# Side chains of a minibinder against a Hymenobacter nucleotidyltransferase family protein

The target was a nucleotidyltransferase family protein from Hymenobacter, possibly just one domain of it.

Target sequence: MTERLLPLSSPTGSAQPGTVALLLLAAGASTRMGQPKQLLPYRGRTLLRHAAETAVATGCRPVVLVTGAVHDALAAEIADLPIQVIHNPEWKTGMASSIRAGVIAAAQFQPTAYLIMLSDQPLVTPELLHRW

Starting binder: SLEDIIKLLKNNGIPFEVLFSFDKKDAKEFLSLYFKNAPEYNKEAKKEFKKSYKEILKDKKKSFDELVDELAEILEKIFKEYLN

Computed backbone of the complex, before any changes:
Amino acid sequence: MTERLLPLSSPTGSAQPGTVALLLLAAGASTRMGQPKQLLPYRGRTLLRHAAETAVATGCRPVVLVTGAVHDALAAEIADLPIQVIHNPEWKTGMASSIRAGVIAAAQFQPTAYLIMLSDQPLVTPELLHRW
Amino acid sequence: SLEDIIKLLKNNGIPFEVLFSFDKKDAKEFLSLYFKNAPEYNKEAKKEFKKSYKEILKDKKKSFDELVDELAEILEKIFKEYLN
């Protein structure tokens, strides 16, 4: 039951469809109402949980959660999902370090593309999420 | 498909911010799809990203780690402009 991430496949050639890696960036220290922003209520779950469940449903492989300022609580929130969780100890230097950490972790799975979601930034608000 | 992924994210209120690839041919297709679906209010930031990203991928001498470093720095700059 706990089959983790899908096994890596060898790259073959150009013409084949590849996989898309999804990076959930959640390394910032932003808070609201005394809570990490990622754990704020959203649609009956936390903001992080909703984003993570949606990410898994896309079929992207791997799905990587990048933590920083808050690690244990975020990891626990999504522990039952097939998501690779990594901690970026350099998170204070800025978002670029978290992007690097996520890309490097996902690259082991040889994805053809990377999709980034900002789950811990001020721009992730109910109003912004509905503007697509 | 990639369009299905984007639609699913939008329908659940969780938009992606950036889609990119290190394969030059795939990157062009993914950028086109991203610009078609991304919010209009960030059009200038997206154009800047597209220009810088294409220039980074033209340098065949860079290692993967160097490409990742440069791409990450460009994305941070663009996201800071987007957030402000």
């Amino acid at each position: 039951m706990t089959e983790r991430l899908l096994p890596l496949s060898s790259p073959t050639g150009s013409a084949q469809p590849g996989t898309v890696a999804l990076l959930l960036l959640a390394a910032g220290a932003s808070t609201r109402m005394g809570q990490p922003k990622q754990l704020l209520p959203y649609r009956g779950r936390t903001l992080l949980r909703h984003a993570a469940e949606t990410a898994v449903a896309t079929g992207c492989r791997p799905v990587v959660l990048v933590t920083g300022a808050v690690h244990d609580a975020l990891a626990a929130e999504i522990a039952d999902l097939p998501i690779q969780v990594i901690h970026n100890p350099e998170w204070k230097t800025g978002m670029a370090s978290s992007i690097r950490a996520g890309v490097i972790a996902a690259a082991q799975f040889q994805p053809t593309a990377y999709l980034i979601m900002l789950s811990d930034q001020p721009l992730v608000t109910p109003e912004l999420l509905h503007r697509w | 498909s990639l369009e299905d992924i984007i639609k699913l994210l939008k329908n659940n209120g969780i938009p992606f911010e950036v889609l990119f690839s290190f394969d030059k041919k795939d990157a062009k297709e993914f950028l086109s799809l991203y610009f078609k679906n991304a919010p209009e209010y960030n059009k200038e930031a997206k154009k800047e990203f597209k220009k810088s990203y294409k220039e980074i991928l033209k340098d065949k001498k860079k290692s993967f780690d160097e490409l990742v470093d440069e791409l990450a720095e460009i994305l941070e700059k663009i996201f800071k402009e987007y957030l402000n």

All structures and outcomes here were computed, and none was measured by experiment.

## The binder's Phe22 loop and outer helices

The first trial, binder Phe22 to Trp, was predicted to be harmful. Phe22 had rested against target Val103 and Tyr114, whereas Trp only grazed Thr112 and Tyr114, probably because the larger ring did not fit. The starting design remained the template, the best design so far and the basis for the next trial.

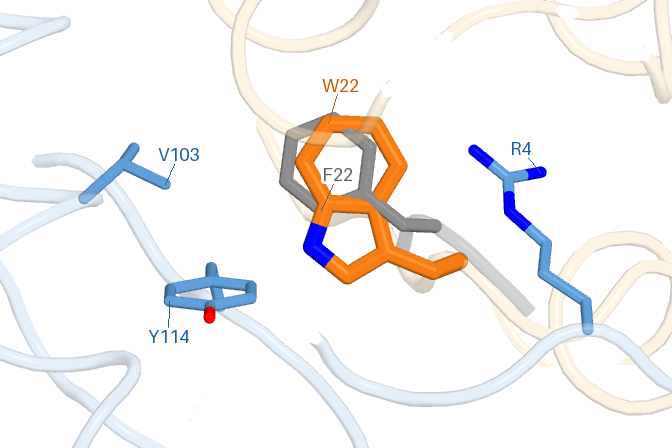
Phe22 to Trp near target Val103 and Tyr114, with the old side chain gray, the new one orange and target residues blue. Each close-up shows one of several predicted models, with close polar atoms joined by dashes; the text follows the consensus of the predictions, so the two can differ.

Binder Asp69 to Trp, Ala72 to Phe and Tyr82 to Ile together came out far behind in the prediction, which found no reliable binding mode. Asp69 had formed a salt bridge with target Arg100, Ala72 had sat against target Ala96 and Ile99, and Tyr82 had lacked stable contacts. Lost charge pairing and crowding were both plausible causes.

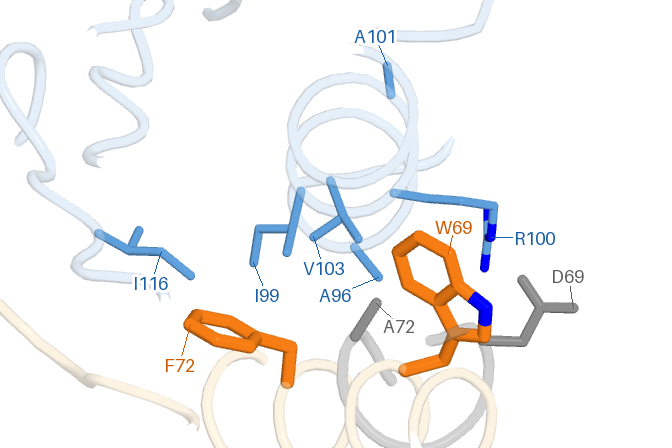
Ala72 to Phe and Asp69 to Trp, with target Ala96, Ile99 and Arg100.

Changing binder Asn12 to Asp was predicted to be harmless, though no improvement, and was not kept. A backbone hydrogen bond with target His50 gave way to a hydrogen bond with Thr54, apparently an even trade.

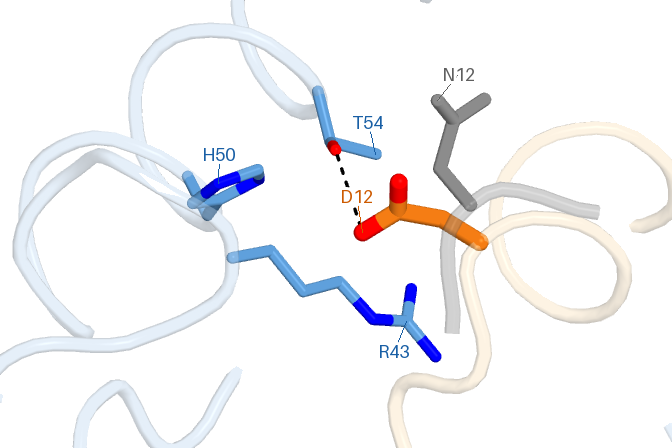
Asn12 to Asp, with target Arg43, His50 and Thr54.

Binder Phe22 to Tyr came out behind in the prediction. The ring left target Val103 and Tyr114, the binder shifted, and its Val18 lost a backbone hydrogen bond to target Ile116. Even an added hydroxyl seemed too much for this site.

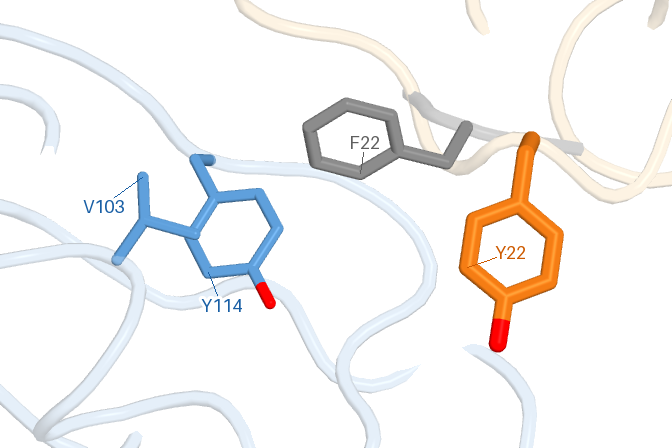
Phe22 to Tyr, with target Val103 and Tyr114.

Combining binder Leu9 to Glu, Phe20 to Tyr and Phe64 to Pro was predicted to be very harmful, leaving the binder's placement uncertain. Leu9 had touched target Thr58, Leu115 and Met117, Phe20 had touched Tyr114 and Ile116, and Phe64 had touched Ala107. A buried charge, an added hydroxyl or a helix-breaking proline could each have been responsible.

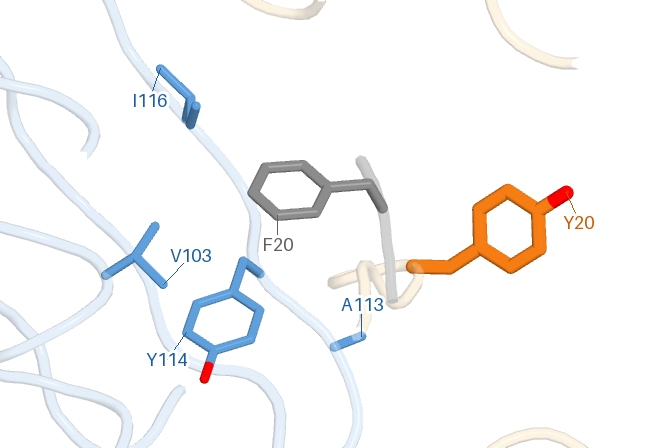
Phe20 to Tyr, laid onto the earlier pose, with target Val103, Tyr114 and Ile116.

## The binder's first strand and nearby surface

Binder Glu17 to Leu was predicted to be helpful and entered the template. Leucine kept the backbone hydrogen bond to target Ile116 and the contact with Leu118, and added packing against Ile116. Those aliphatic neighbors presumably suited a hydrocarbon better than a carboxylate.

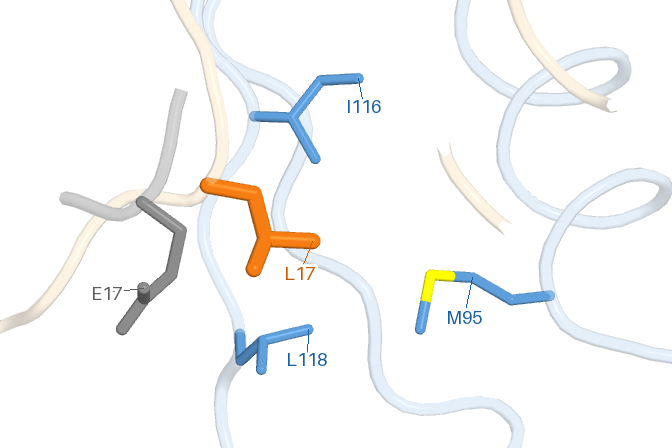
Glu17 to Leu, with target Met95, Ile116 and Leu118.

With binder Lys36 to Tyr, the prediction stayed about level and the template was unchanged. Neither side chain engaged the target consistently, and small contact losses at target Arg100 and Ala96 carried no evident cost.

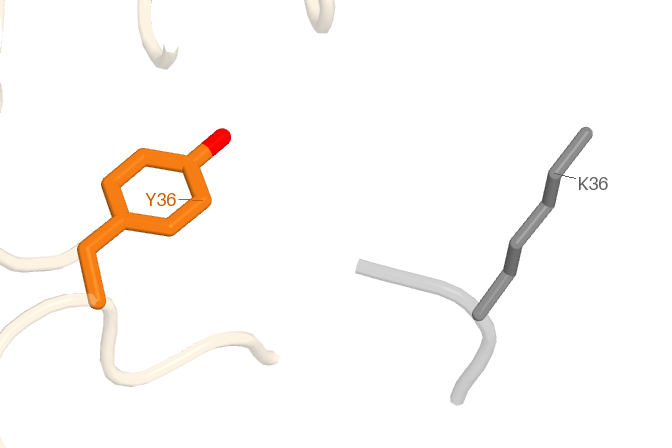
Lys36 to Tyr, with the old binder laid onto the new pose and no target residue close enough to draw.

The trial of binder Glu29 to Ser was predicted to be harmless but was not adopted. Glutamate had only brushed target Ser14, so little was lost when serine made no lasting contact.

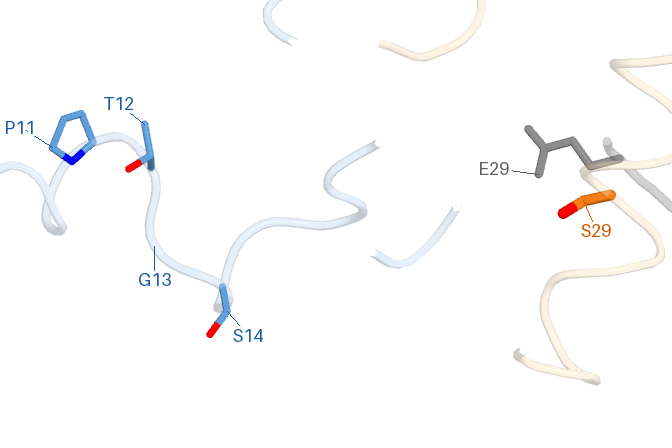
Glu29 to Ser, with target Pro11, Thr12, Gly13 and Ser14.

## Binder position 79 and the first helix

Binder Leu19 to Ser, Lys36 to Tyr and Phe79 to Tyr together came out ahead in the prediction, and all three joined the template. Ser19 kept the contact with target Leu115, and Tyr36 reached target Trp132. Phe79 had touched the target in the starting design but no longer did so steadily, whereas Tyr79 lay against target Met95 and Leu118. Binder Leu17 also gained target Met117. Tyr36 alone had been neutral, but the gain could not be assigned to any one substitution.

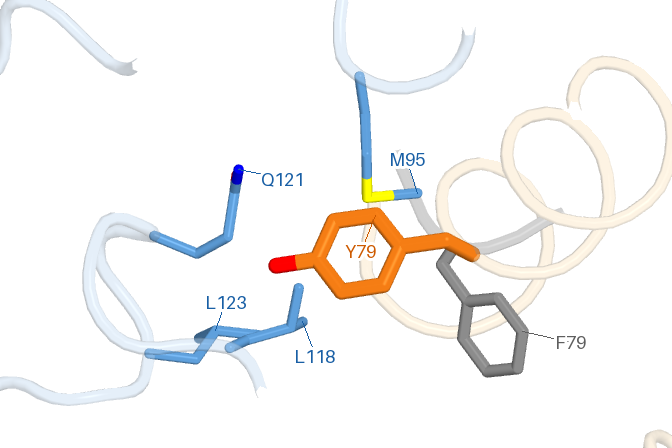
Phe79 to Tyr, with target Met95, Leu118, Gln121 and Leu123.

Binder Tyr79 to Lys was predicted to be very harmful. Lysine still touched target Leu118 and formed a salt bridge with Asp120, but lost Met95, and packing loosened elsewhere. The ion pair apparently could not replace a ring on this hydrophobic patch.

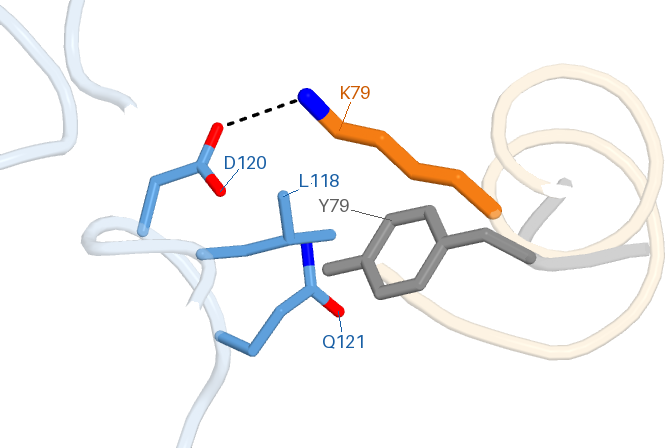
Tyr79 to Lys, with the old binder laid onto the new pose, near target Leu118, Asp120 and Gln121.

A variant with binder Ile5 to Arg, Lys10 to Arg and Val18 to Asp fell far behind in the prediction and could not be placed with confidence. Ile5 had nestled against target Val20, Thr58 and Cys60, Val18 had paired with target Ile116, and Lys10 had just skimmed target Trp132. The new charges at the hydrophobic positions 5 and 18 were the likelier culprits.

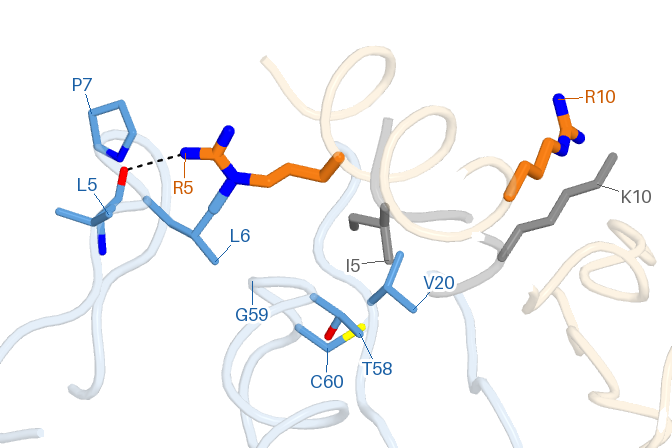
Ile5 to Arg and Lys10 to Arg, with target Val20, Thr58 and Cys60.

## The loops at either end of the binder's first strand

Binder Phe22 to Ala, Pro39 to Glu and Tyr79 to His were jointly predicted to be very harmful. Ala22 gained a backbone hydrogen bond to target Thr112 but lost Val103, while His79 traded target Met95 and Leu118 for a hydrogen bond to Asp120. Position 39 stayed off the interface, and the binder shifted. Polar bonds again seemed poor compensation for packing, although no substitution was isolated.

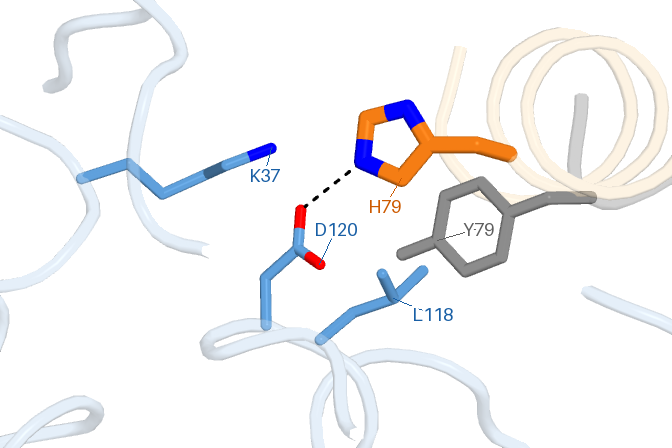
Tyr79 to His, with the old binder laid onto the new pose, near target Lys37, Leu118 and Asp120.

The trial combining binder Leu8 to Val, Phe16 to Val and Phe22 to Trp came out far behind in the prediction. Val8 kept target Thr58 but lost Ala57, Val16 still touched target Leu118, and Trp22 left target Val103 and Tyr114 as the binder moved. Trp22 had been unfavorable alone, and the valines may have added to the damage.

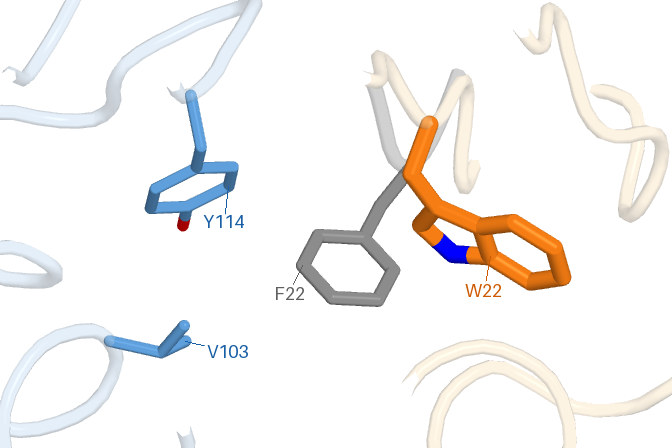
Phe22 to Trp, with target Val103 and Tyr114.

On its own, binder Ser21 to Lys was predicted to be very harmful. Lysine lay against target Thr112 and Ala113 but lacked serine's hydrogen bond to the Thr112 backbone. Binder Asp26 also lost target Thr112, and binder Phe30 lost target Val20, suggesting that the small hydroxyl had helped seat this whole region.

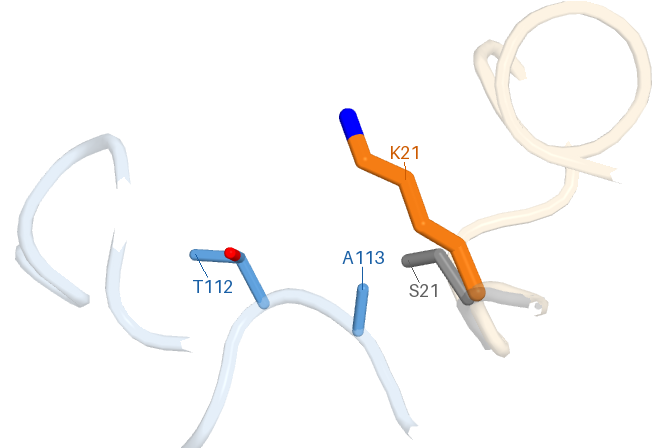
Ser21 to Lys, with target Thr112 and Ala113.

Binder Ile14 to Val, Phe16 to Val and Asn37 to Gly together finished far behind in the prediction. Val14 retained target Ala51, Thr54 and Met117, position 16 moved from target Leu118 to Leu115, and Gly37 only grazed target Trp132. These modest contact changes did not explain so large a loss.

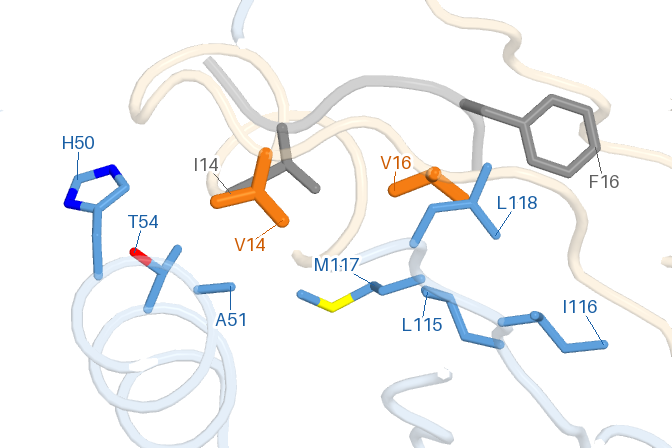
Ile14 to Val and Phe16 to Val, with target Thr54, Leu115, Met117 and Leu118.

## The strand pairing and its surroundings

Binder Val18 to Ala was predicted to be helpful and became part of the template. Alanine gave up side-chain contact with target Ile116 but kept the backbone hydrogen bond. Binder Phe16 gained a backbone hydrogen bond to target Leu118, and binder Phe64 reached target Val103. The smaller side chain may have let the strands pair more fully.

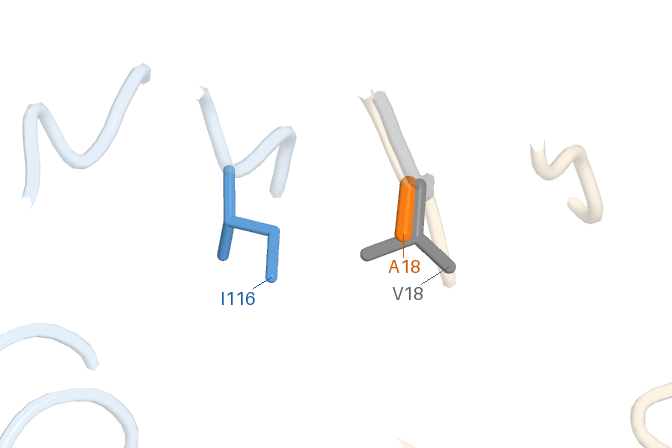
Val18 to Ala, with target Ile116.

Binder Leu33 to Ser came out behind in the prediction, although neither residue held a contact with the target. The binder's first strand rearranged: Phe16 exchanged target Leu118, hydrogen bond included, for Leu115, and Leu17 lost target Met117 while bonding to the Ile116 backbone. Leu33 may have supported that strand from within the binder.

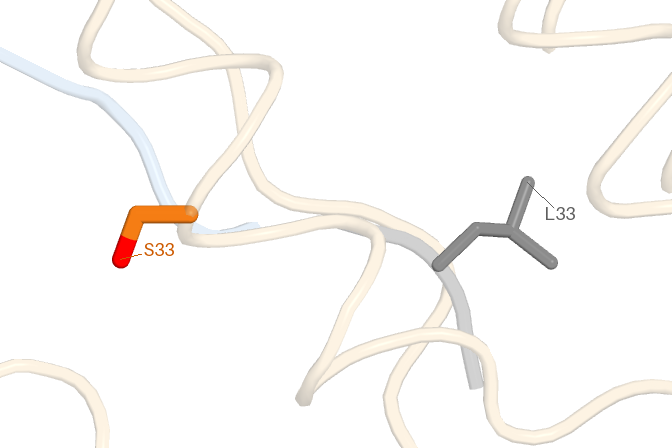
Leu33 to Ser, with the old binder laid onto the new pose and no target residue close enough to draw.

Shortening binder Leu2 to Val was predicted to be harmless, with no gain, so leucine stayed. One glancing contact, with target Leu115, was replaced by another, with target Val20.

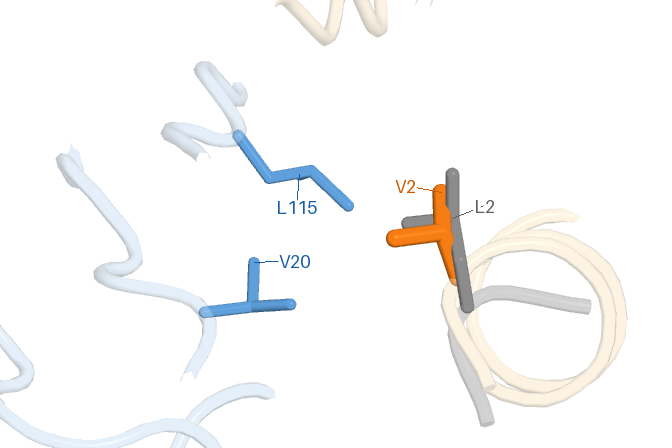
Leu2 to Val, with target Val20 and Leu115.

Binder Phe64 to Thr was predicted to be harmful and was not kept. The ring had covered target Val103 and Ala107, which the short, polar threonine apparently could not reach.

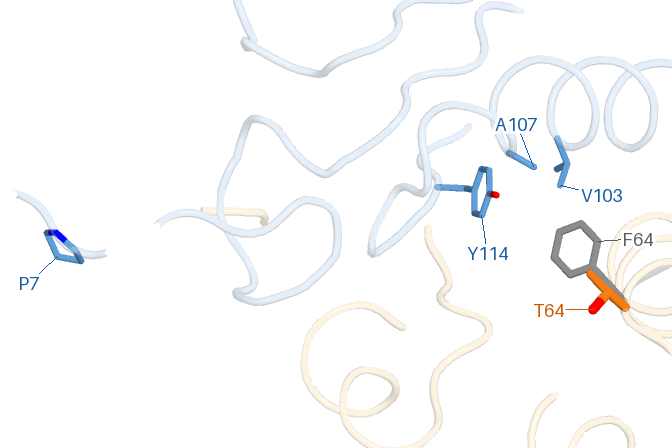
Phe64 to Thr, with target Val103, Ala107 and Tyr114.

## The whole interface

The best design carried Glu17 to Leu, Val18 to Ala, Leu19 to Ser, Lys36 to Tyr and Phe79 to Tyr. It came out far ahead of the start in the prediction, with a confidently modelled interface.

Final binder: SLEDIIKLLKNNGIPFLASFSFDKKDAKEFLSLYFYNAPEYNKEAKKEFKKSYKEILKDKKKSFDELVDELAEILEKIYKEYLN

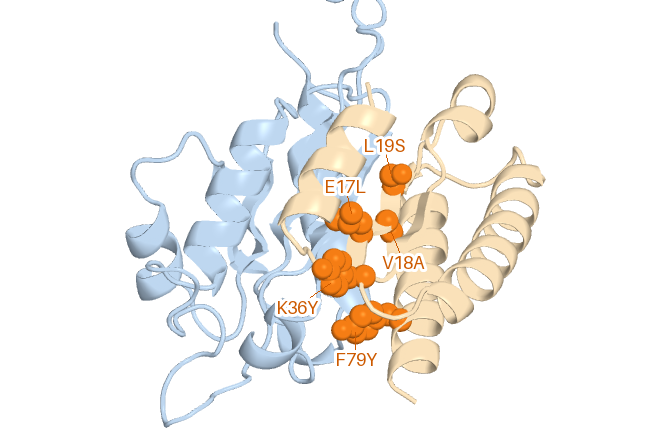
The final complex, with the target pale blue, the binder pale orange and side chains that differ from the start as orange spheres.

The predictions favored a binder strand paired with the backbone of target Tyr114, Ile116 and Leu118, with hydrophobic Leu at binder position 17 and small Ala at 18. Just beyond it, they favored Ser21 bonded to target Thr112 and Phe22 against target Val103 and Tyr114. On one flank, binder Phe64 covered target Val103 and Ala107, and binder Tyr79 covered target Met95 and Leu118. Binder Ile5 and Leu9 near target Thr58, Phe20 in the strand, Ala72 against target Ile99 and Asp69 opposite target Arg100 also looked worth keeping, though they were changed only in combinations.

The predictions disfavored rings larger than Phe at binder position 22, lysine at 21 or 79, and small polar residues at 33 or 64. Above all, they favored keeping hydrophobic packing and backbone pairing over trading either for a new polar side-chain contact.